# Designing a nanobody against an apple snail C-type lectin domain

The target is a C-type lectin domain-containing protein from the apple snail Pomacea canaliculata.

Target sequence: MKTQGVLVLLLVVTGLSEQQCPRSWTQRDESCYVVLDRVVTWLSAREFCEAVGGHLVEVESADENNFLLNMLKTHGVTGAWIGLEDIIEEGRFVWTTSQKEASFTNWSTGEPDDLQGQDCVWMTNTSPFTPGAWDDADCASYQVHAVCEQGLLEAY

The site consists mostly of loops, with some strand and helix residues, and mixes acidic side chains with aromatic and proline surfaces. The binder is a 122-residue nanobody, numbered sequentially rather than by an antibody scheme.

Starting design: QVQLVESGGGLVQAGASLRLSCAASGSFSRNFVNVMGWYRQAPGKQRELVAAITIGKGRTNYADSVKGRFTISRDRAKNMVYLQMNSLKPEDTAVYYCNFEGIFGRIILDSWGQGTQVTVSS

Predicted complex (target, then binder):
């Protein structure tokens, strides 16, 4: 008398969409980051980040700031542009992509700042600054590295 | 290359003031981060930061031991930095070195002055 066997078909679930960062970008949470491996002006950095599918990094928390500082240290760079600027209204710093005023800030201390003009913001990793503190500099003439940010991409 | 000329050191009594000056000459790019300041070294101790200032924006950093007593400033037109040292203590006795850093991404091109002795007697 043959016993009826129940064939258990194991289905391997394949084709799940995975979101990931582009090659050579570093993931944190839902964001991808890359350090530009050359010094540029802030204006050129913004254009480069947009050309590679991202934007200059927008720093929204102390935890994100610390993550970015660690990226700068790993790359051995003395600092990098972030996406904060007061180009439209002097003294009013906004994130250039989102157009939101910064709620989190990490400004360097110190005076005086006696220069006028358009200011753009970089995260420092060099003396005399506290590591990870921000400084403002001329958008068109100062040159440092930069950090680009973008969201996760679909992997197919 | 940047060359540094220091002045203003000497022997003073505790509680007195001194002003150190440092002149930078030579070529440096204003398109990169340029920092000047002073470090000091007492006998048998490591060289430590005293105060530093960025040439462009005038951002400052001070060692905790000198906050409120020392003030760093710069004259961008003359490529000078100054250290006003008030309420001097015997613990401030050291050789004070002027420093210049031209920072180009991963490259740091620094220059040092010859040092000037500051001696504070009790």

Every structure and every verdict on binding here is computed, not measured. Each design is compared with the best so far, called the working design.

## Design 1

Q: Is the V33Y/I103F variant predicted to lose affinity for the target?

A: Yes, predicted affinity is lost. In the starting design, V33 in CDR1 rests against the target's W122, and I103 in CDR3 against its T78 and T126. The aromatic pair yields no reliable binding pose, leaving the cause unclear.

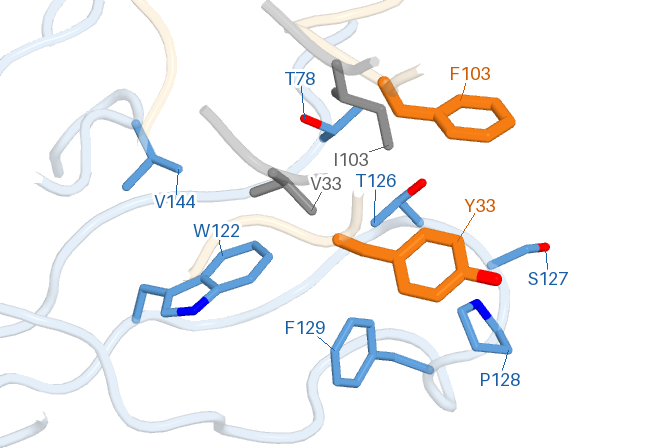
V33Y/I103F near target T78, W122 and T126, with old side chains gray, new ones orange and target residues blue. The close-ups each come from a single predicted structure, whose polar contacts are dashed; the description keeps to bonds found in a majority of the models.

## Design 2

Q: Does R30F/V35I/G58R/N61L push the binder's predicted affinity up or down?

A: Down. Originally, V35 lies against target P128, N61 in CDR2 hydrogen-bonds to that proline's backbone, and R30 and G58 graze target Y142 and E111. Leucine cannot make asparagine's side-chain bond, but with four substitutions and no dependable pose, none can be singled out.

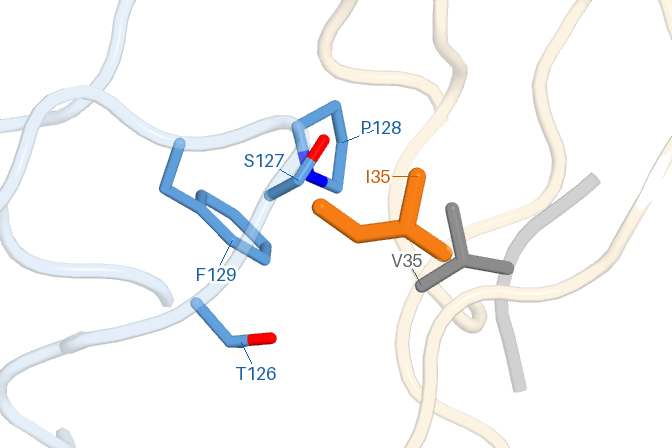
V35I near target P128 and F129, overlaid on the earlier pose.

## Design 3

Q: I need a binder at least as good as the working design. Is N31L/A52D/G58L/R106Q predicted to clear that bar?

A: No, it falls short, and its placement is uncertain. R106 in CDR3 forms a salt bridge with target D37 and a hydrogen bond to the H75 backbone. Glutamine removes its charge, while A52D puts a charge beside the target's nonpolar P128. Either could hurt, as could the other two substitutions.

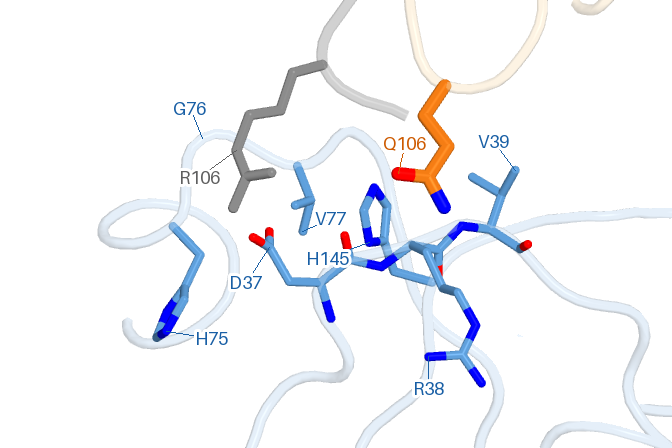
R106Q near target D37 and H75, overlaid on the earlier pose.

## Design 4

Q: Does the N31H/G58V variant lose affinity in the model?

A: Yes, modelled affinity drops. N31 in CDR1 shares a backbone hydrogen bond with target Q143, and G58 in CDR2 only skims E111. Valine may restrict a loop that relies on glycine's flexibility, though no trustworthy pose emerges to show this.

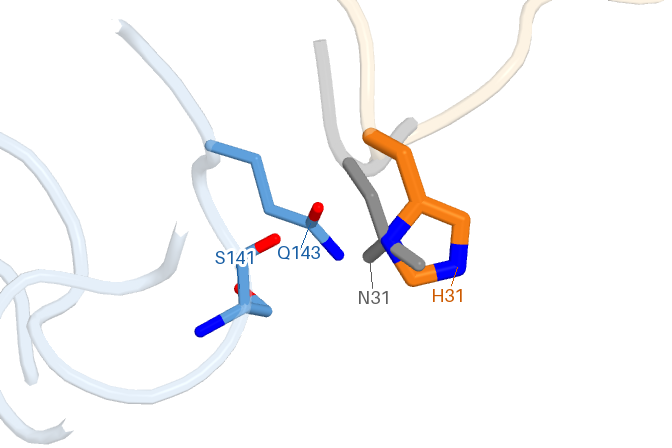
N31H beside target S141 and Q143.

## Design 5

Q: I'd welcome your opinion: does A52V/F104Y move predicted affinity up or down?

A: Down. A52 in CDR2 sits against target P128, and F104 in CDR3 brushes V39. Both side chains grow, so crowding is possible, but the variant cannot be placed with confidence.

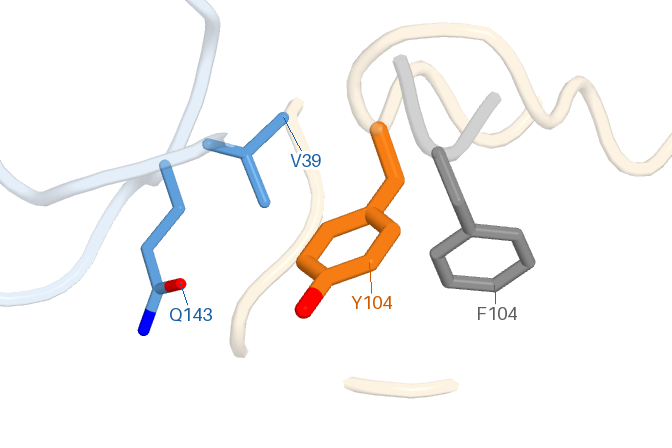
F104Y beside target V39 and Q143.

## Design 6

Q: Is N31P expected to be at least as good as the working design?

A: No, it falls short, with no settled pose. Proline lacks a backbone NH and stiffens the chain, so it may distort CDR1 where N31 hydrogen-bonds to target Q143. The starting design remains the working design.

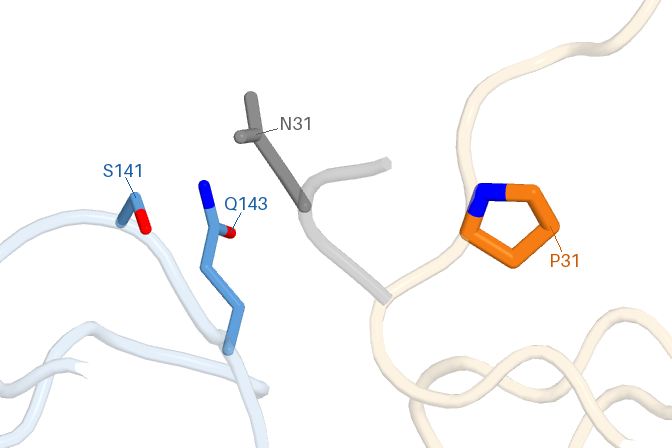
N31P near target S141 and Q143, overlaid on the earlier pose.

## Design 7

Q: Is the V33Y/V35I variant predicted to lose affinity?

A: No, it gains predicted affinity and becomes the working design. Where V33 meets only target W122, tyrosine also reaches F129, A137 and Y142, and hydrogen-bonds to D135. A ring tipped with a hydroxyl appears well suited to this aromatic patch with an acidic edge. I35 keeps target P128 and adds F129, while the binder's K57 loses contact with A137.

Both substitutions appeared in earlier losing designs, so their companions matter, and here they share the credit.

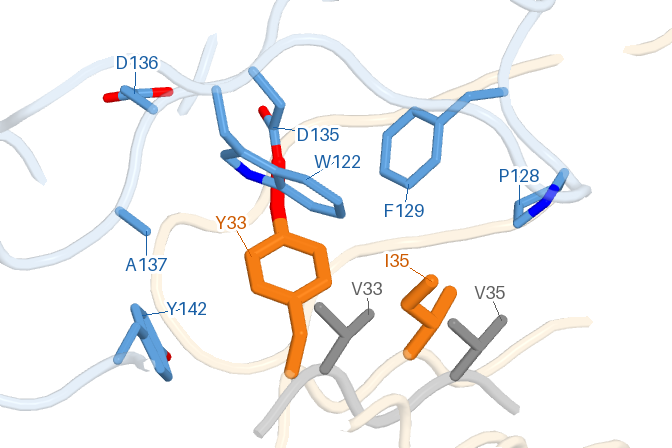
V33Y/V35I among target W122, P128, F129 and D135.

## Design 8

Q: Which way does N31V/Y33H/G58Q/F104Y push predicted affinity?

A: Sharply down, and no reliable pose remains. Histidine is smaller than tyrosine and may not span target W122, F129 and D135 as Y33 does. However, F104, now against target V39 and Q143, also changes, as do the lightly engaged N31 and G58.

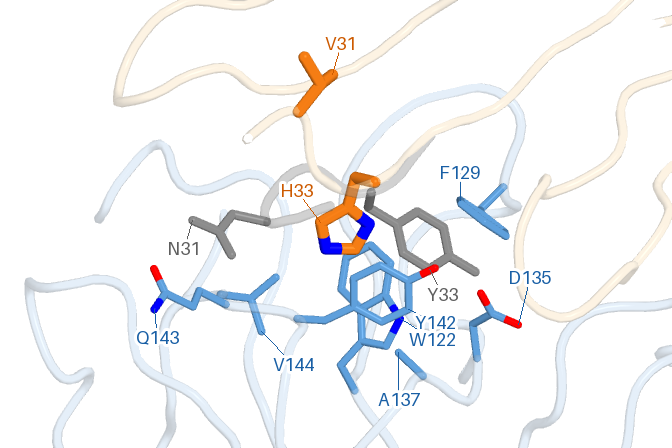
Y33H and N31V near target W122, D135 and Q143, overlaid on the earlier pose.

## Design 9

Q: The bar is the working design. Is G56D predicted to clear it?

A: No, it falls far short, and its pose is unresolved. G56 in CDR2 lies just at the edge of target D114. An aspartate there may be repelled by this acidic loop, or the binder's backbone may need glycine.

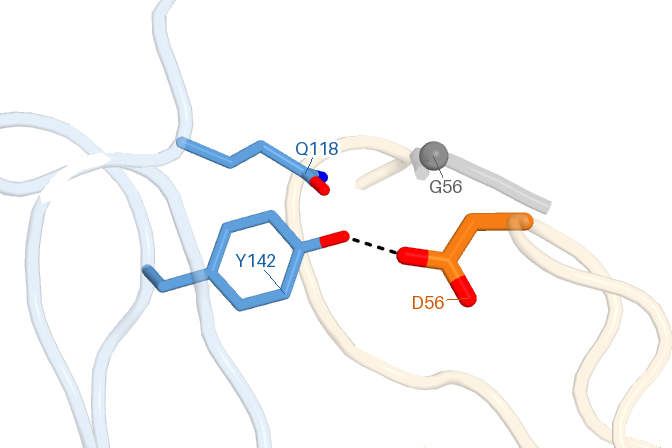
G56D with target Q118 and Y142.

## Design 10

Q: Does the Y33F/G58A variant lose computed affinity?

A: Yes, computed affinity is lost. Without the hydroxyl, F33 cannot hydrogen-bond to target D135. It keeps W122 and picks up T126, but leaves F129, A137 and Y142, suggesting that the hydroxyl helps position the ring. G58A may contribute too, as its faint contact with target E111 through D113 fades. The binder gains a K57 salt bridge to D136 and an R59 contact with D135, which do not compensate.

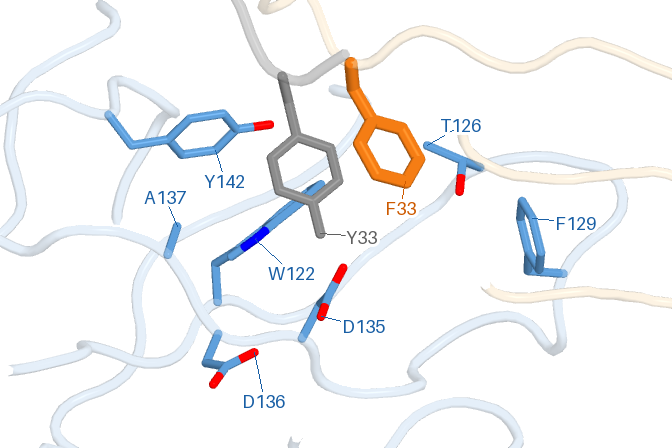
Y33F near target W122, F129 and D135.

## Design 11

Q: In your view, does N31K/F32Y/I35V/R106T send predicted affinity up or down?

A: Far down, with no convincing pose. Threonine cannot replace R106's salt bridge to target D37, and I35V shortens a side chain touching P128 and F129. These are plausible causes, but N31 and F32, both glancing off target Y142, change as well.

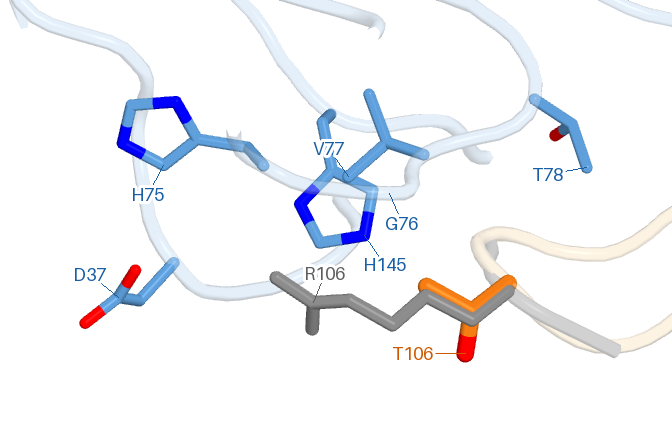
R106T near target D37, H75 and V77.

## Design 12

Q: I need to match the working design at least. Is N31K/E101Q/I103F/I108V predicted to do so?

A: Yes, it surpasses it and is carried forward. The substituted positions explain little. F103 meets target T78 and T126 as isoleucine did, Q101 still grazes S127 and P128, V108 eases away from T78, and K31 has no consistent contact. Adding lysine and removing glutamate makes the binder more positive, which may suit this acidic site.

Elsewhere, the binder's K57 trades bonds with target D113 and D119 for a salt bridge to D135 and hydrogen bonds to Q118 and the D136 backbone. Y33 loses Y142. No single substitution can be credited.

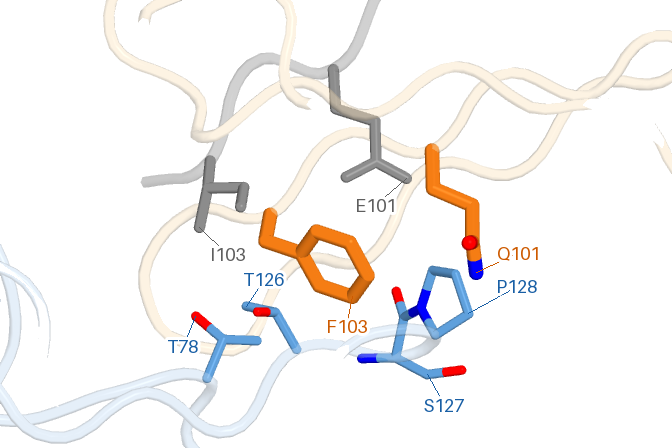
I103F and E101Q near target T78, T126, S127 and P128.

## Design 13

Q: Is the G105S variant expected to lose affinity?

A: Yes, the expected loss is large, and the pose becomes uncertain. G105 in CDR3 hydrogen-bonds through its backbone to target T78. That close approach probably needs glycine's small size or unusual backbone angles.

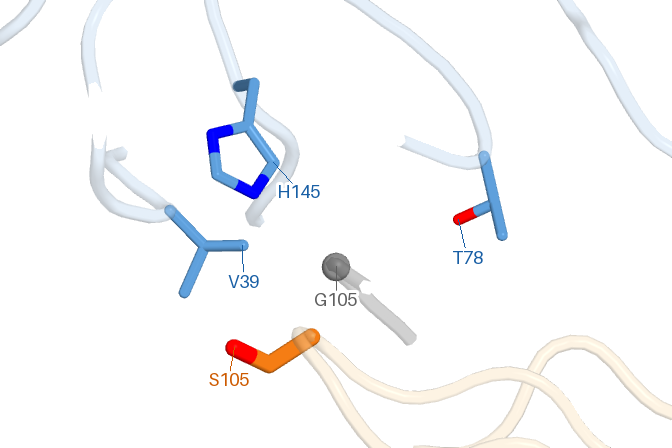
G105S near target V39, T78 and H145, overlaid on the earlier pose.

## Design 14

Q: What is your opinion of F104L: up or down in predicted affinity?

A: Up, and it becomes the working design. Leucine gives up phenylalanine's contact with target V39 and only brushes T78 and Q143, so local contacts do not explain the gain. The binder's K57 regains its backbone hydrogen bond with target D113, hinting that a smaller side chain lets the nanobody seat differently.

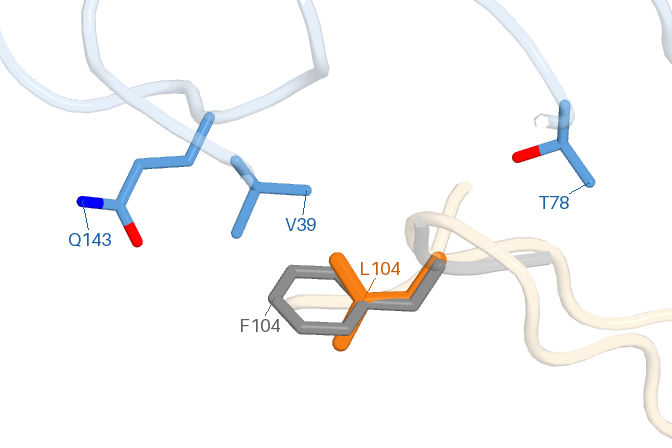
F104L near target V39, T78 and Q143.

## Design 15

Q: Is G56L/K57L/L104Q/G105E predicted to meet the bar set by the working design?

A: No, it falls far below, without a credible pose. K57L removes the charge that pairs with target D135 and D136, and L104Q turns a lightly engaged side chain polar. G56 and G105, each sensitive when changed alone, are replaced too, so several causes are plausible.

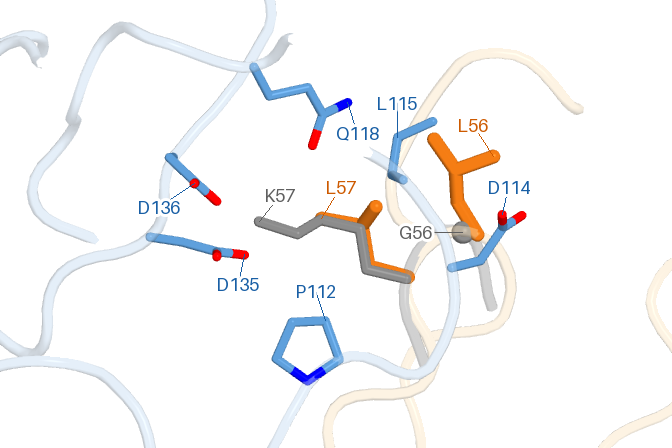
K57L and G56L near target D114, D135 and D136, overlaid on the earlier pose.

## What the target wants

The best overall is design 14, carrying N31K/V33Y/V35I/E101Q/I103F/F104L/I108V. Its predicted binding is far better than the starting design's, and its interface is modelled with confidence.

Final design: QVQLVESGGGLVQAGASLRLSCAASGSFSRKFYNIMGWYRQAPGKQRELVAAITIGKGRTNYADSVKGRFTISRDRAKNMVYLQMNSLKPEDTAVYYCNFQGFLGRIVLDSWGQGTQVTVSS

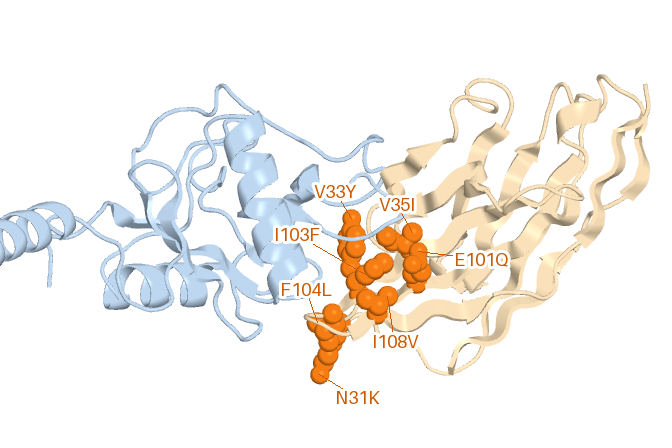
The final complex, with the target pale blue, the binder pale orange and side chains differing from the start as orange spheres.

The predictions favor tyrosine at binder position 33, lying against target W122 and hydrogen-bonding to D135. Around target P128 and F129, they favor compact, uncharged side chains such as I35, A52 and T54, with N61 bonding to the P128 backbone.

The target's acidic residues appear to want positive partners: K57 for D135 and D136, R59 for D135, R106 for D37, and framework R74 and R76 for D113 and D114. This rests mainly on modelled contacts, since none is changed alone.

In CDR3, the predictions favor a nonpolar residue at 103 against target T78 and T126, leucine over phenylalanine at 104, and glycine at 105 for backbone bonding to T78. They argue against proline at 31, aspartate at 56 and serine at 105. Every design replacing G58 also fares worse, though always with other substitutions present.